Student: The target is a HicA-like toxin from Rhodospirillales: MPKPTLQQRLVDALIASGRGTVIESRSRKYITLKRPDGKFFYVGKAGALRFGRTVSDSMAAPDEFKQRLLAEAGHGS

The starting antibody Fv is: VH: QVQLQQSGAELVKPGASVKLSCKASGYTSYNYYMHWVKQRPGQGLEWIGEINPRNGNTNYNQIFEGKATLTVDKSSTTAYLQLSSLTSEDSAVYYCARNADPQYWMGYWGQGTSVTVSS VL: DIVMTQSPSSLTVTAGEKVTMTCKSSQSLFDEIPGINILTWYQQIPGQPPKLLIYWASRRHSGVPDRFTGSGSGTDFTLTISSVQAEDLAVYYCQNLYNLPYTFGVGTKLELK

Backbone model:
């Protein structure tokens, strides 16, 4: 069984925690998730996690948020 | 290193227009919003607005709608602020600013352009 | 629009003193989803452009001395300088970066006795 990539783990954790829903985008570099408040997450292939109103004004998520997100999702292994 | 180089001081008459420039260099992505900020002598900072250099999309502080027009020249990595129908209230230093990677905030600032409106 | 209220408008201090200044927003700047406050502090030395000091309410920008501490959450934020140095004489601004328009406070001026 192949291990999910860091990108996929982050996407799955964002969905499972109710923080976003995957939407279609033209980007080949990021998976885009729409947040309940209409802002976005962007998850890169190497597991870069960004958030903001648009990709152009997005910020890197705090490292501790990323770590908590993955820890919360890790109970289902 | 990221640098924002702004155009030189302007001395202009009431009723005229002026176009200020901000040239960005020293980084690999020019997709971050460019912000513009006004500071009148002895006063605080006012956010004018922002422009997306990739697609030209703008967001303005409503108090500057009709006064300020933000544009970009994609080929030269230069953002512009045009001020119209100048009055003495427009005499100020105008700054451009951009994000500092990897976080969103206005971490890189130009040196400012002084605009003086006088008869 | 989010209104940013800074107090006091000015402080006059002796070098080495601890100073505290406040910034209050008319709406919460807390983004619950990543769990951060999207508030920024700037230092502006006379004759210079503003300089980024603190982001996300509490994170020092690269090269900012340890004596600068940002704190607070939601609508109430504080900048503390633990031991004021002569080079800290400036105007300090807070800015809402949570929602458009990205409004500034009017600033707190720090002066030396």

Tutor: All structures and binding effects we discuss are computed, not measured.

Student: Numbering sequentially along each chain, light Asp31 in CDR-L1 forms a salt bridge with target Arg35 and sits near target Asp37. What's the likely effect of Asp31→Lys?

Tutor: Likely a large loss in binding. No reliable pose emerges, so the new contacts are unknown. Presumably lysine turns attraction to Arg35 into repulsion. The starting design remains the parent, our best so far.

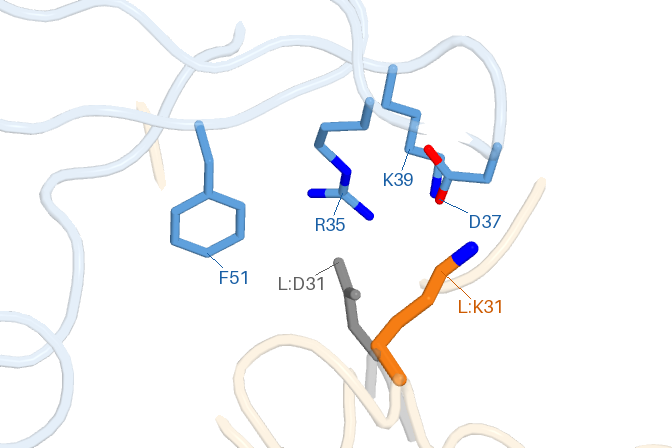
Light Asp31→Lys overlaid on the parent's pose near target Arg35, Asp37, Lys39 and Phe51, with the old side chain gray, the new orange and the target blue. Each close-up shows one of several predicted models, with close polar atoms joined by dashes; the text counts only contacts that most of the models share.

Student: Heavy Tyr104, in CDR-H3, has no stable target contact. Where does Tyr104→Trp stand relative to the parent?

Tutor: About level in predicted binding. Tryptophan finds no lasting contact either, so its bulk seems to go unused. The parent stays.

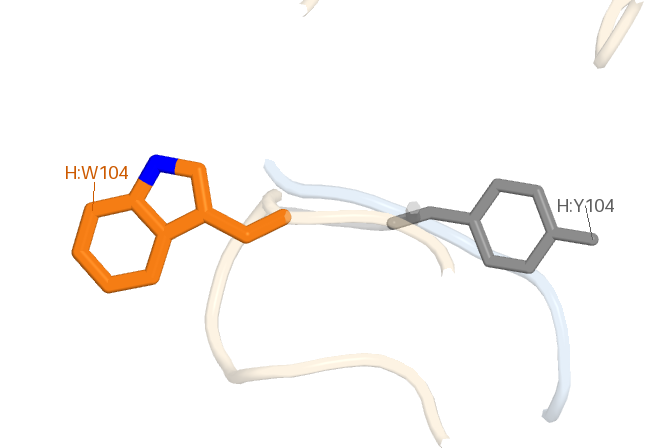
Heavy Tyr104→Trp, with the parent overlaid on the new pose and no target residue near enough to draw.

Student: Heavy Asn52 hydrogen-bonds to target Ser56, and light Leu100 rests against target Arg53. What would you anticipate from Asn52→Gln with Leu100→Gly?

Tutor: A predicted decline, so both are dropped. Glutamine keeps the bond, but glycine loses Arg53. Heavy Asn99 gains a bond to target Asp57, while heavy Tyr32 and Tyr33 lose target Arg50 and Ser56, respectively. Lost packing may be responsible, but neither mutation is isolated.

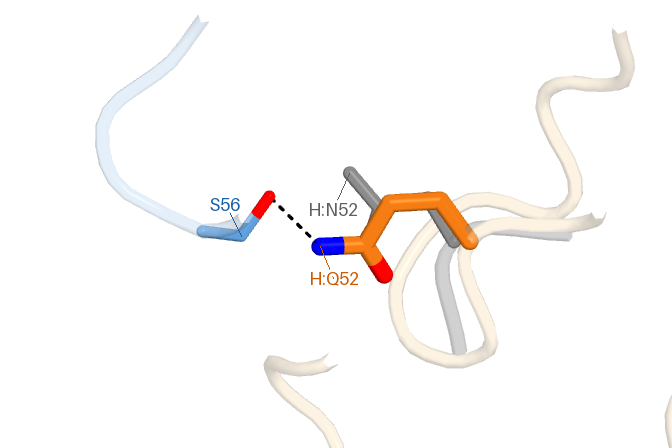
Heavy Asn52→Gln beside target Ser56.

Student: What's the likely effect of Tyr104→Ile at that non-contacting heavy position?

Tutor: Likely no real change, and the parent stays. Isoleucine also makes no stable contact. Gains elsewhere, including heavy Trp105 against target Ser58, may offset losses such as light Trp56 against target Phe51.

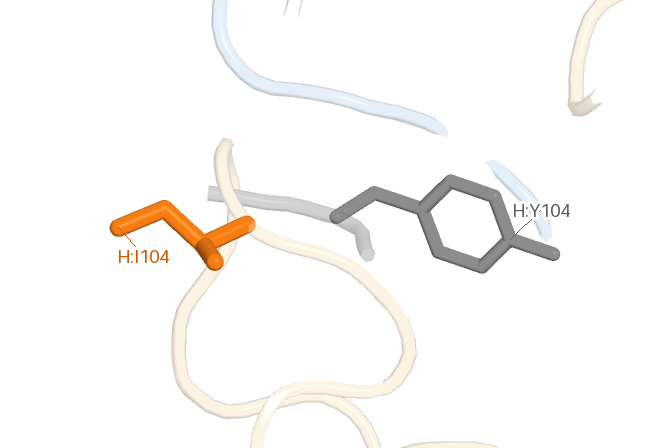
Heavy Tyr104→Ile, with the parent overlaid on the new pose and no target residue within drawing range.

Student: Heavy Tyr32, in CDR-H1, hydrogen-bonds to target Arg50. Where does Tyr32→Asn stand?

Tutor: Level in the predictions, so it isn't kept. Asparagine only grazes target Ser56, while heavy Tyr30 now lies against Arg50, perhaps compensating.

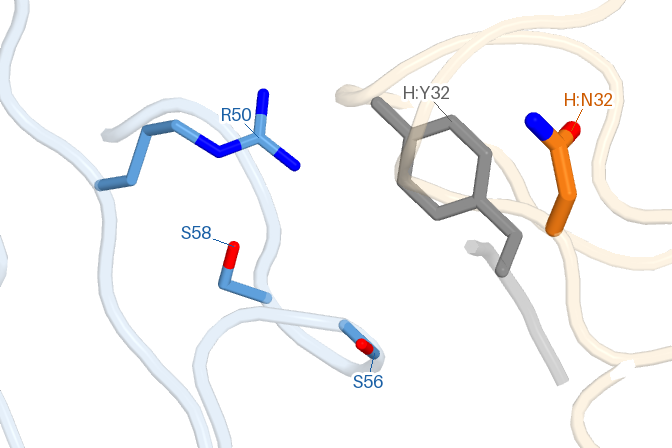
Heavy Tyr32→Asn with target Arg50, Ser56 and Ser58.

Student: Heavy Asn31 has a backbone hydrogen bond to target Ser56. What would you expect from Asn31→Asp?

Tutor: Essentially no predicted change, so we keep the parent. The bond survives, probably because it doesn't depend on the side chain.

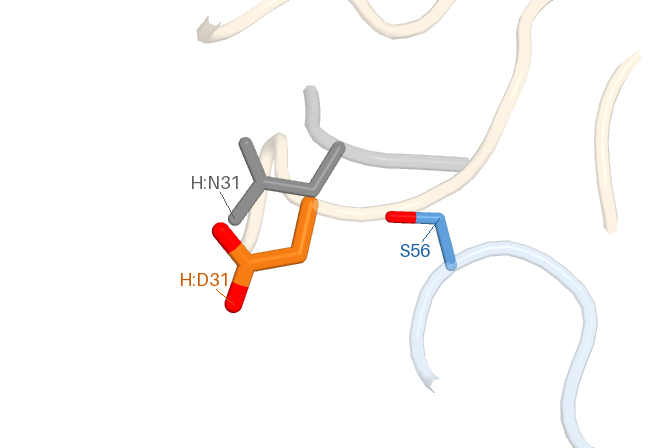
Heavy Asn31→Asp next to target Ser56.

Student: Light Ile33, in CDR-L1, packs against target Arg19, Arg35 and Phe41, with a backbone hydrogen bond to Arg19. What's the likely effect of Ile33→Asp?

Tutor: Likely a gain in binding, making this the new parent. Aspartate forms a salt bridge with Arg19 and a backbone bond to Arg35, and touches target Phe65. Light Pro34 adds packing against target Pro62 and Phe65. The charge pair and extra packing may together favor aspartate in this version of the loop.

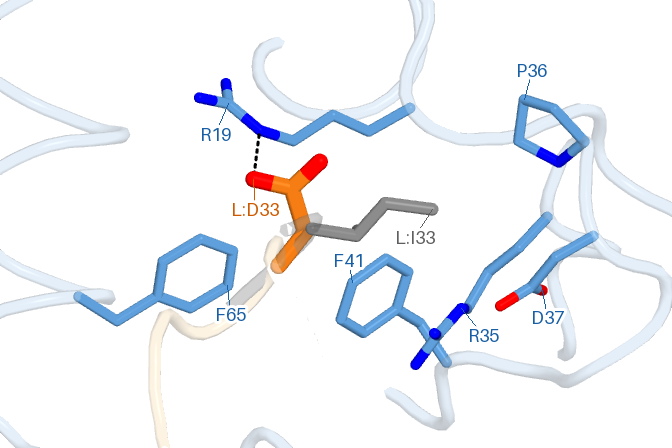
Light Ile33→Asp among target Arg19, Arg35, Pro36, Asp37, Phe41 and Phe65.

Student: Where does heavy Tyr104→Pro with light Asp33→Ile stand? The tyrosine lacks stable contacts, and the aspartate pairs with target Arg19.

Tutor: Far behind the parent in predicted binding, so both are discarded. Proline touches target Met59. Isoleucine regains its earlier packing without the salt bridge, and light Pro34 loses target Pro62. Undoing the previous gain probably contributes, and proline may constrain CDR-H3, but this round can't apportion the loss.

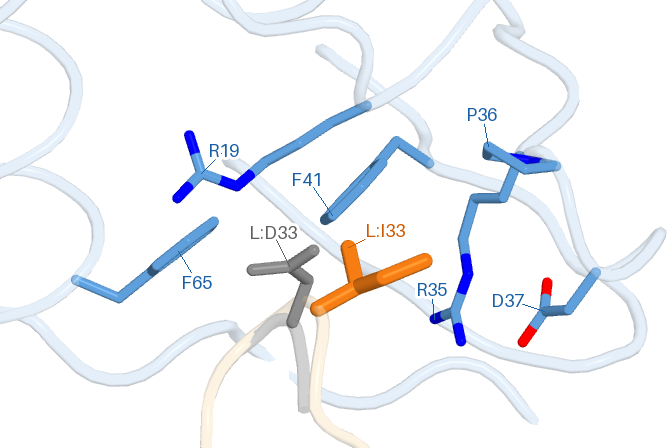
Light Asp33→Ile among target Arg19, Arg35, Pro36, Asp37, Phe41 and Phe65.

Student: Heavy Tyr33 lies against target Ser56 and Asp57, and light Tyr102 hydrogen-bonds to target Arg53. What would you anticipate from Tyr33→Leu with Tyr102→Phe?

Tutor: Essentially unchanged predicted binding, and neither is kept. Leucine covers the same residues, while phenylalanine, lacking the hydroxyl, merely brushes Arg53. Neither tyrosine seems essential, though opposing effects could cancel.

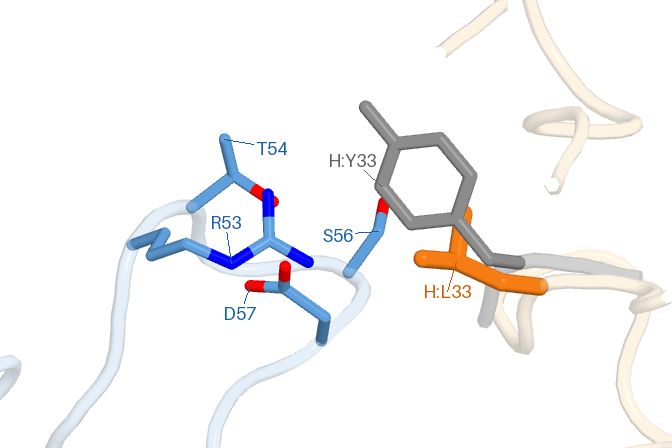
Heavy Tyr33→Leu with target Arg53, Thr54, Ser56 and Asp57.

Student: Light Tyr98, in CDR-L3, has a backbone hydrogen bond to target Lys39. What's the likely effect of Tyr98→Asp?

Tutor: Likely no real change, so the parent stands. Aspartate makes a salt bridge with Lys39, but light Asn99 loses its bond to that lysine, plausibly an even trade.

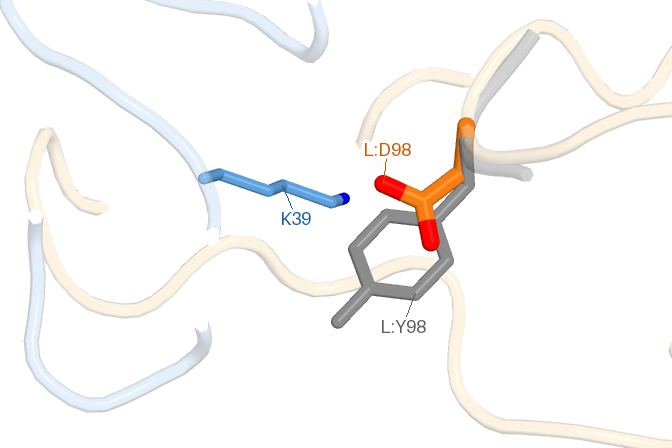
Light Tyr98→Asp beside target Lys39.

Student: Light Pro34 contacts target Phe51, Pro62 and Phe65, and heavy Tyr104 still has no stable partner. Where does Tyr104→Lys with Pro34→Val stand?

Tutor: Ahead in predicted binding, and both enter the parent. Valine keeps proline's contacts and adds target Phe41, while lysine makes no lasting contact. Heavy Gln103 gains target Ala60 and heavy Trp105 gains Ser58, though light Asp33 loses its Arg19 salt bridge. Fuller coverage of the hydrophobic patch is a plausible reason, but neither mutation can be credited alone.

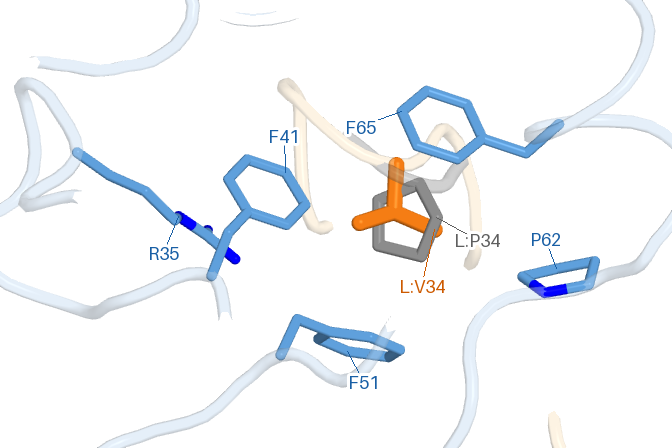
Light Pro34→Val with target Arg35, Phe41, Phe51, Pro62 and Phe65.

Student: Heavy Trp105, in CDR-H3, lies across target Asp57, Ser58 and Met59. What would you expect from Trp105→Phe?

Tutor: Essentially no predicted change, and tryptophan stays. Phenylalanine covers the same stretch of strand, suggesting a smaller ring suffices.

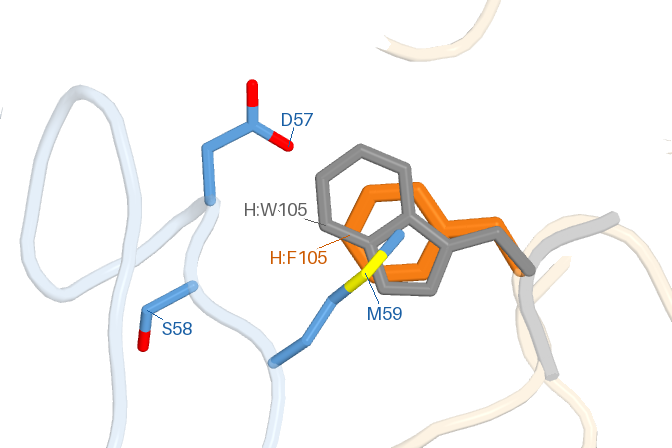
Heavy Trp105→Phe against target Asp57, Ser58 and Met59.

Student: Light Ile36, in CDR-L1, packs against target Phe51. What's the likely effect of Ile36→His?

Tutor: Likely a loss in binding, so isoleucine stays. Histidine leaves Phe51, touching target Pro62 and hydrogen-bonding to Glu64, and light Val34 loses target Phe41. Light Asp33 regains its Arg19 salt bridge, but the polar gains apparently don't repay the disturbed hydrophobic packing.

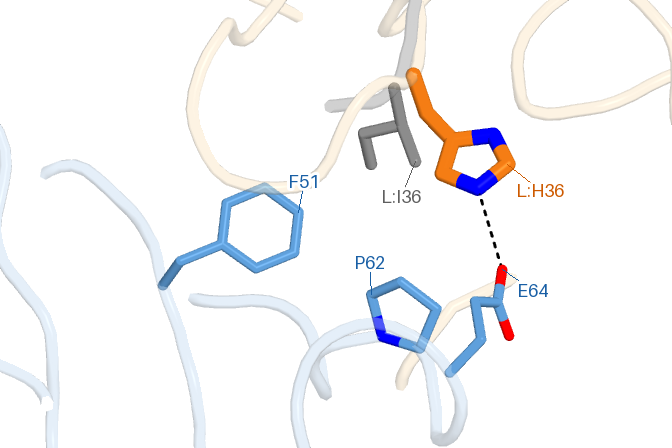
Light Ile36→His with target Phe51, Pro62 and Glu64.

Student: Light Asp33 now pairs with target Arg35, touches Phe41, has a backbone bond to Arg19 and sits near Asp37. Where does Asp33→Ile alone stand?

Tutor: Ahead in predicted binding, and it becomes the parent. Isoleucine keeps the backbone bond and packs against all four residues, and light Tyr102 gains a bond to target Arg53. With light Val34 alongside, aspartate lacked its Arg19 salt bridge and faced Asp37's like charge, so packing may now be worth more. The same swap can fare differently as its surroundings change.

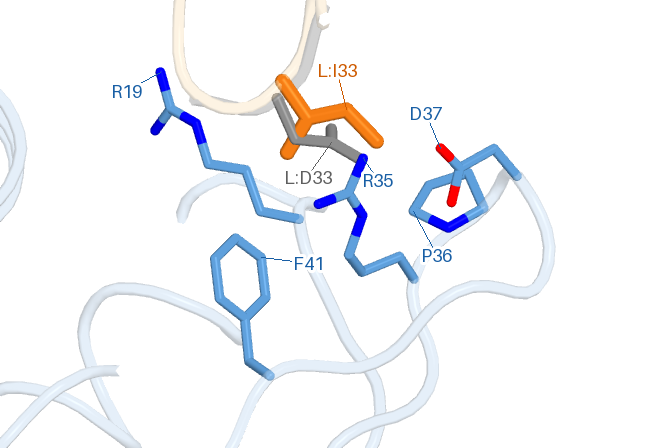
Light Asp33→Ile amid target Arg19, Arg35, Pro36, Asp37 and Phe41.

Student: Heavy Trp105 still spans target Asp57, Ser58 and Met59. What would you anticipate from Trp105→Tyr?

Tutor: Essentially no predicted change, so the parent stays. Tyrosine touches and hydrogen-bonds to Asp57, perhaps making up for losing Ser58 and Met59.

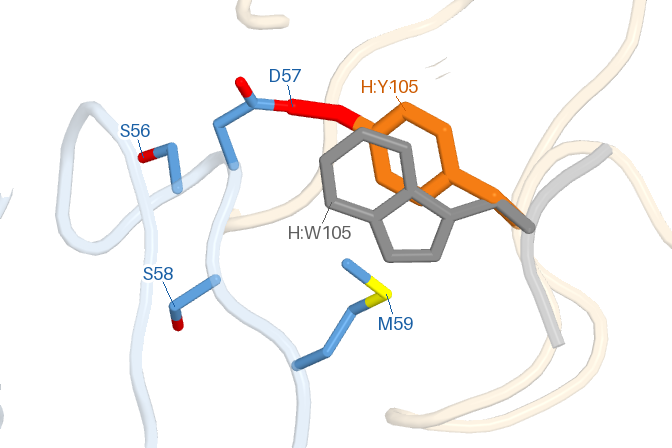
Heavy Trp105→Tyr with target Ser56, Asp57, Ser58 and Met59.

Student: Which design is best overall?

Tutor: The one differing from the start by heavy Tyr104→Lys and light Pro34→Val, with light Ile33 restored. Its interface is modelled confidently, and its predicted binding is far better than the start's.

Its sequence is: VH: QVQLQQSGAELVKPGASVKLSCKASGYTSYNYYMHWVKQRPGQGLEWIGEINPRNGNTNYNQIFEGKATLTVDKSSTTAYLQLSSLTSEDSAVYYCARNADPQKWMGYWGQGTSVTVSS VL: DIVMTQSPSSLTVTAGEKVTMTCKSSQSLFDEIVGINILTWYQQIPGQPPKLLIYWASRRHSGVPDRFTGSGSGTDFTLTISSVQAEDLAVYYCQNLYNLPYTFGVGTKLELK

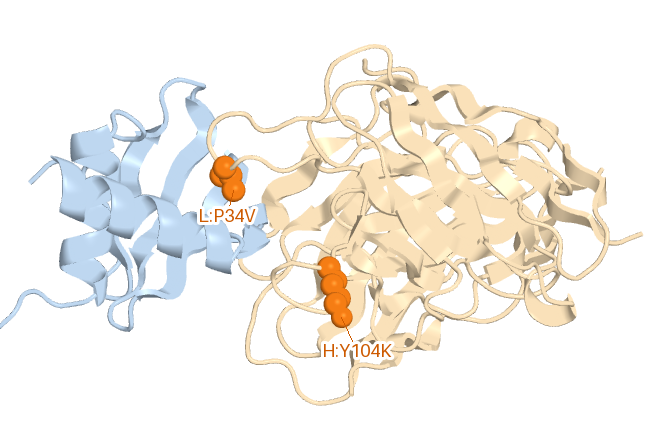
The final complex, target pale blue and binder pale orange, with side chains that differ from the start as orange spheres.

Student: What does this target want from a binder?

Tutor: The predictions favor a CDR-L1 that combines an acid with hydrophobic side chains. Light Asp31 pairs with target Arg35, while light Val34 and Ile36 cover the patch formed by target Phe41, Phe51, Pro62 and Phe65. Light 33 depends on context, with aspartate favored in the starting background and isoleucine once light Val34 and heavy Lys104 are present.

Heavy 105 accepts tryptophan, phenylalanine or tyrosine by target Asp57, and heavy Pro102 and Gln103 bond to the backbone of target Ala60. Salt bridges link heavy Glu50 to target Arg53 and light Arg59 to target Glu64, though no round probes them. Heavy 31 and 32 and light 98 appear tolerant.

The predictions argue against lysine at light 31 and histidine at light 36. They also disfavor heavy Gln52 with light Gly100, and cast doubt on heavy Pro104, seen only alongside another mutation. A new salt bridge or hydrogen bond appears to offer little when it displaces existing contacts.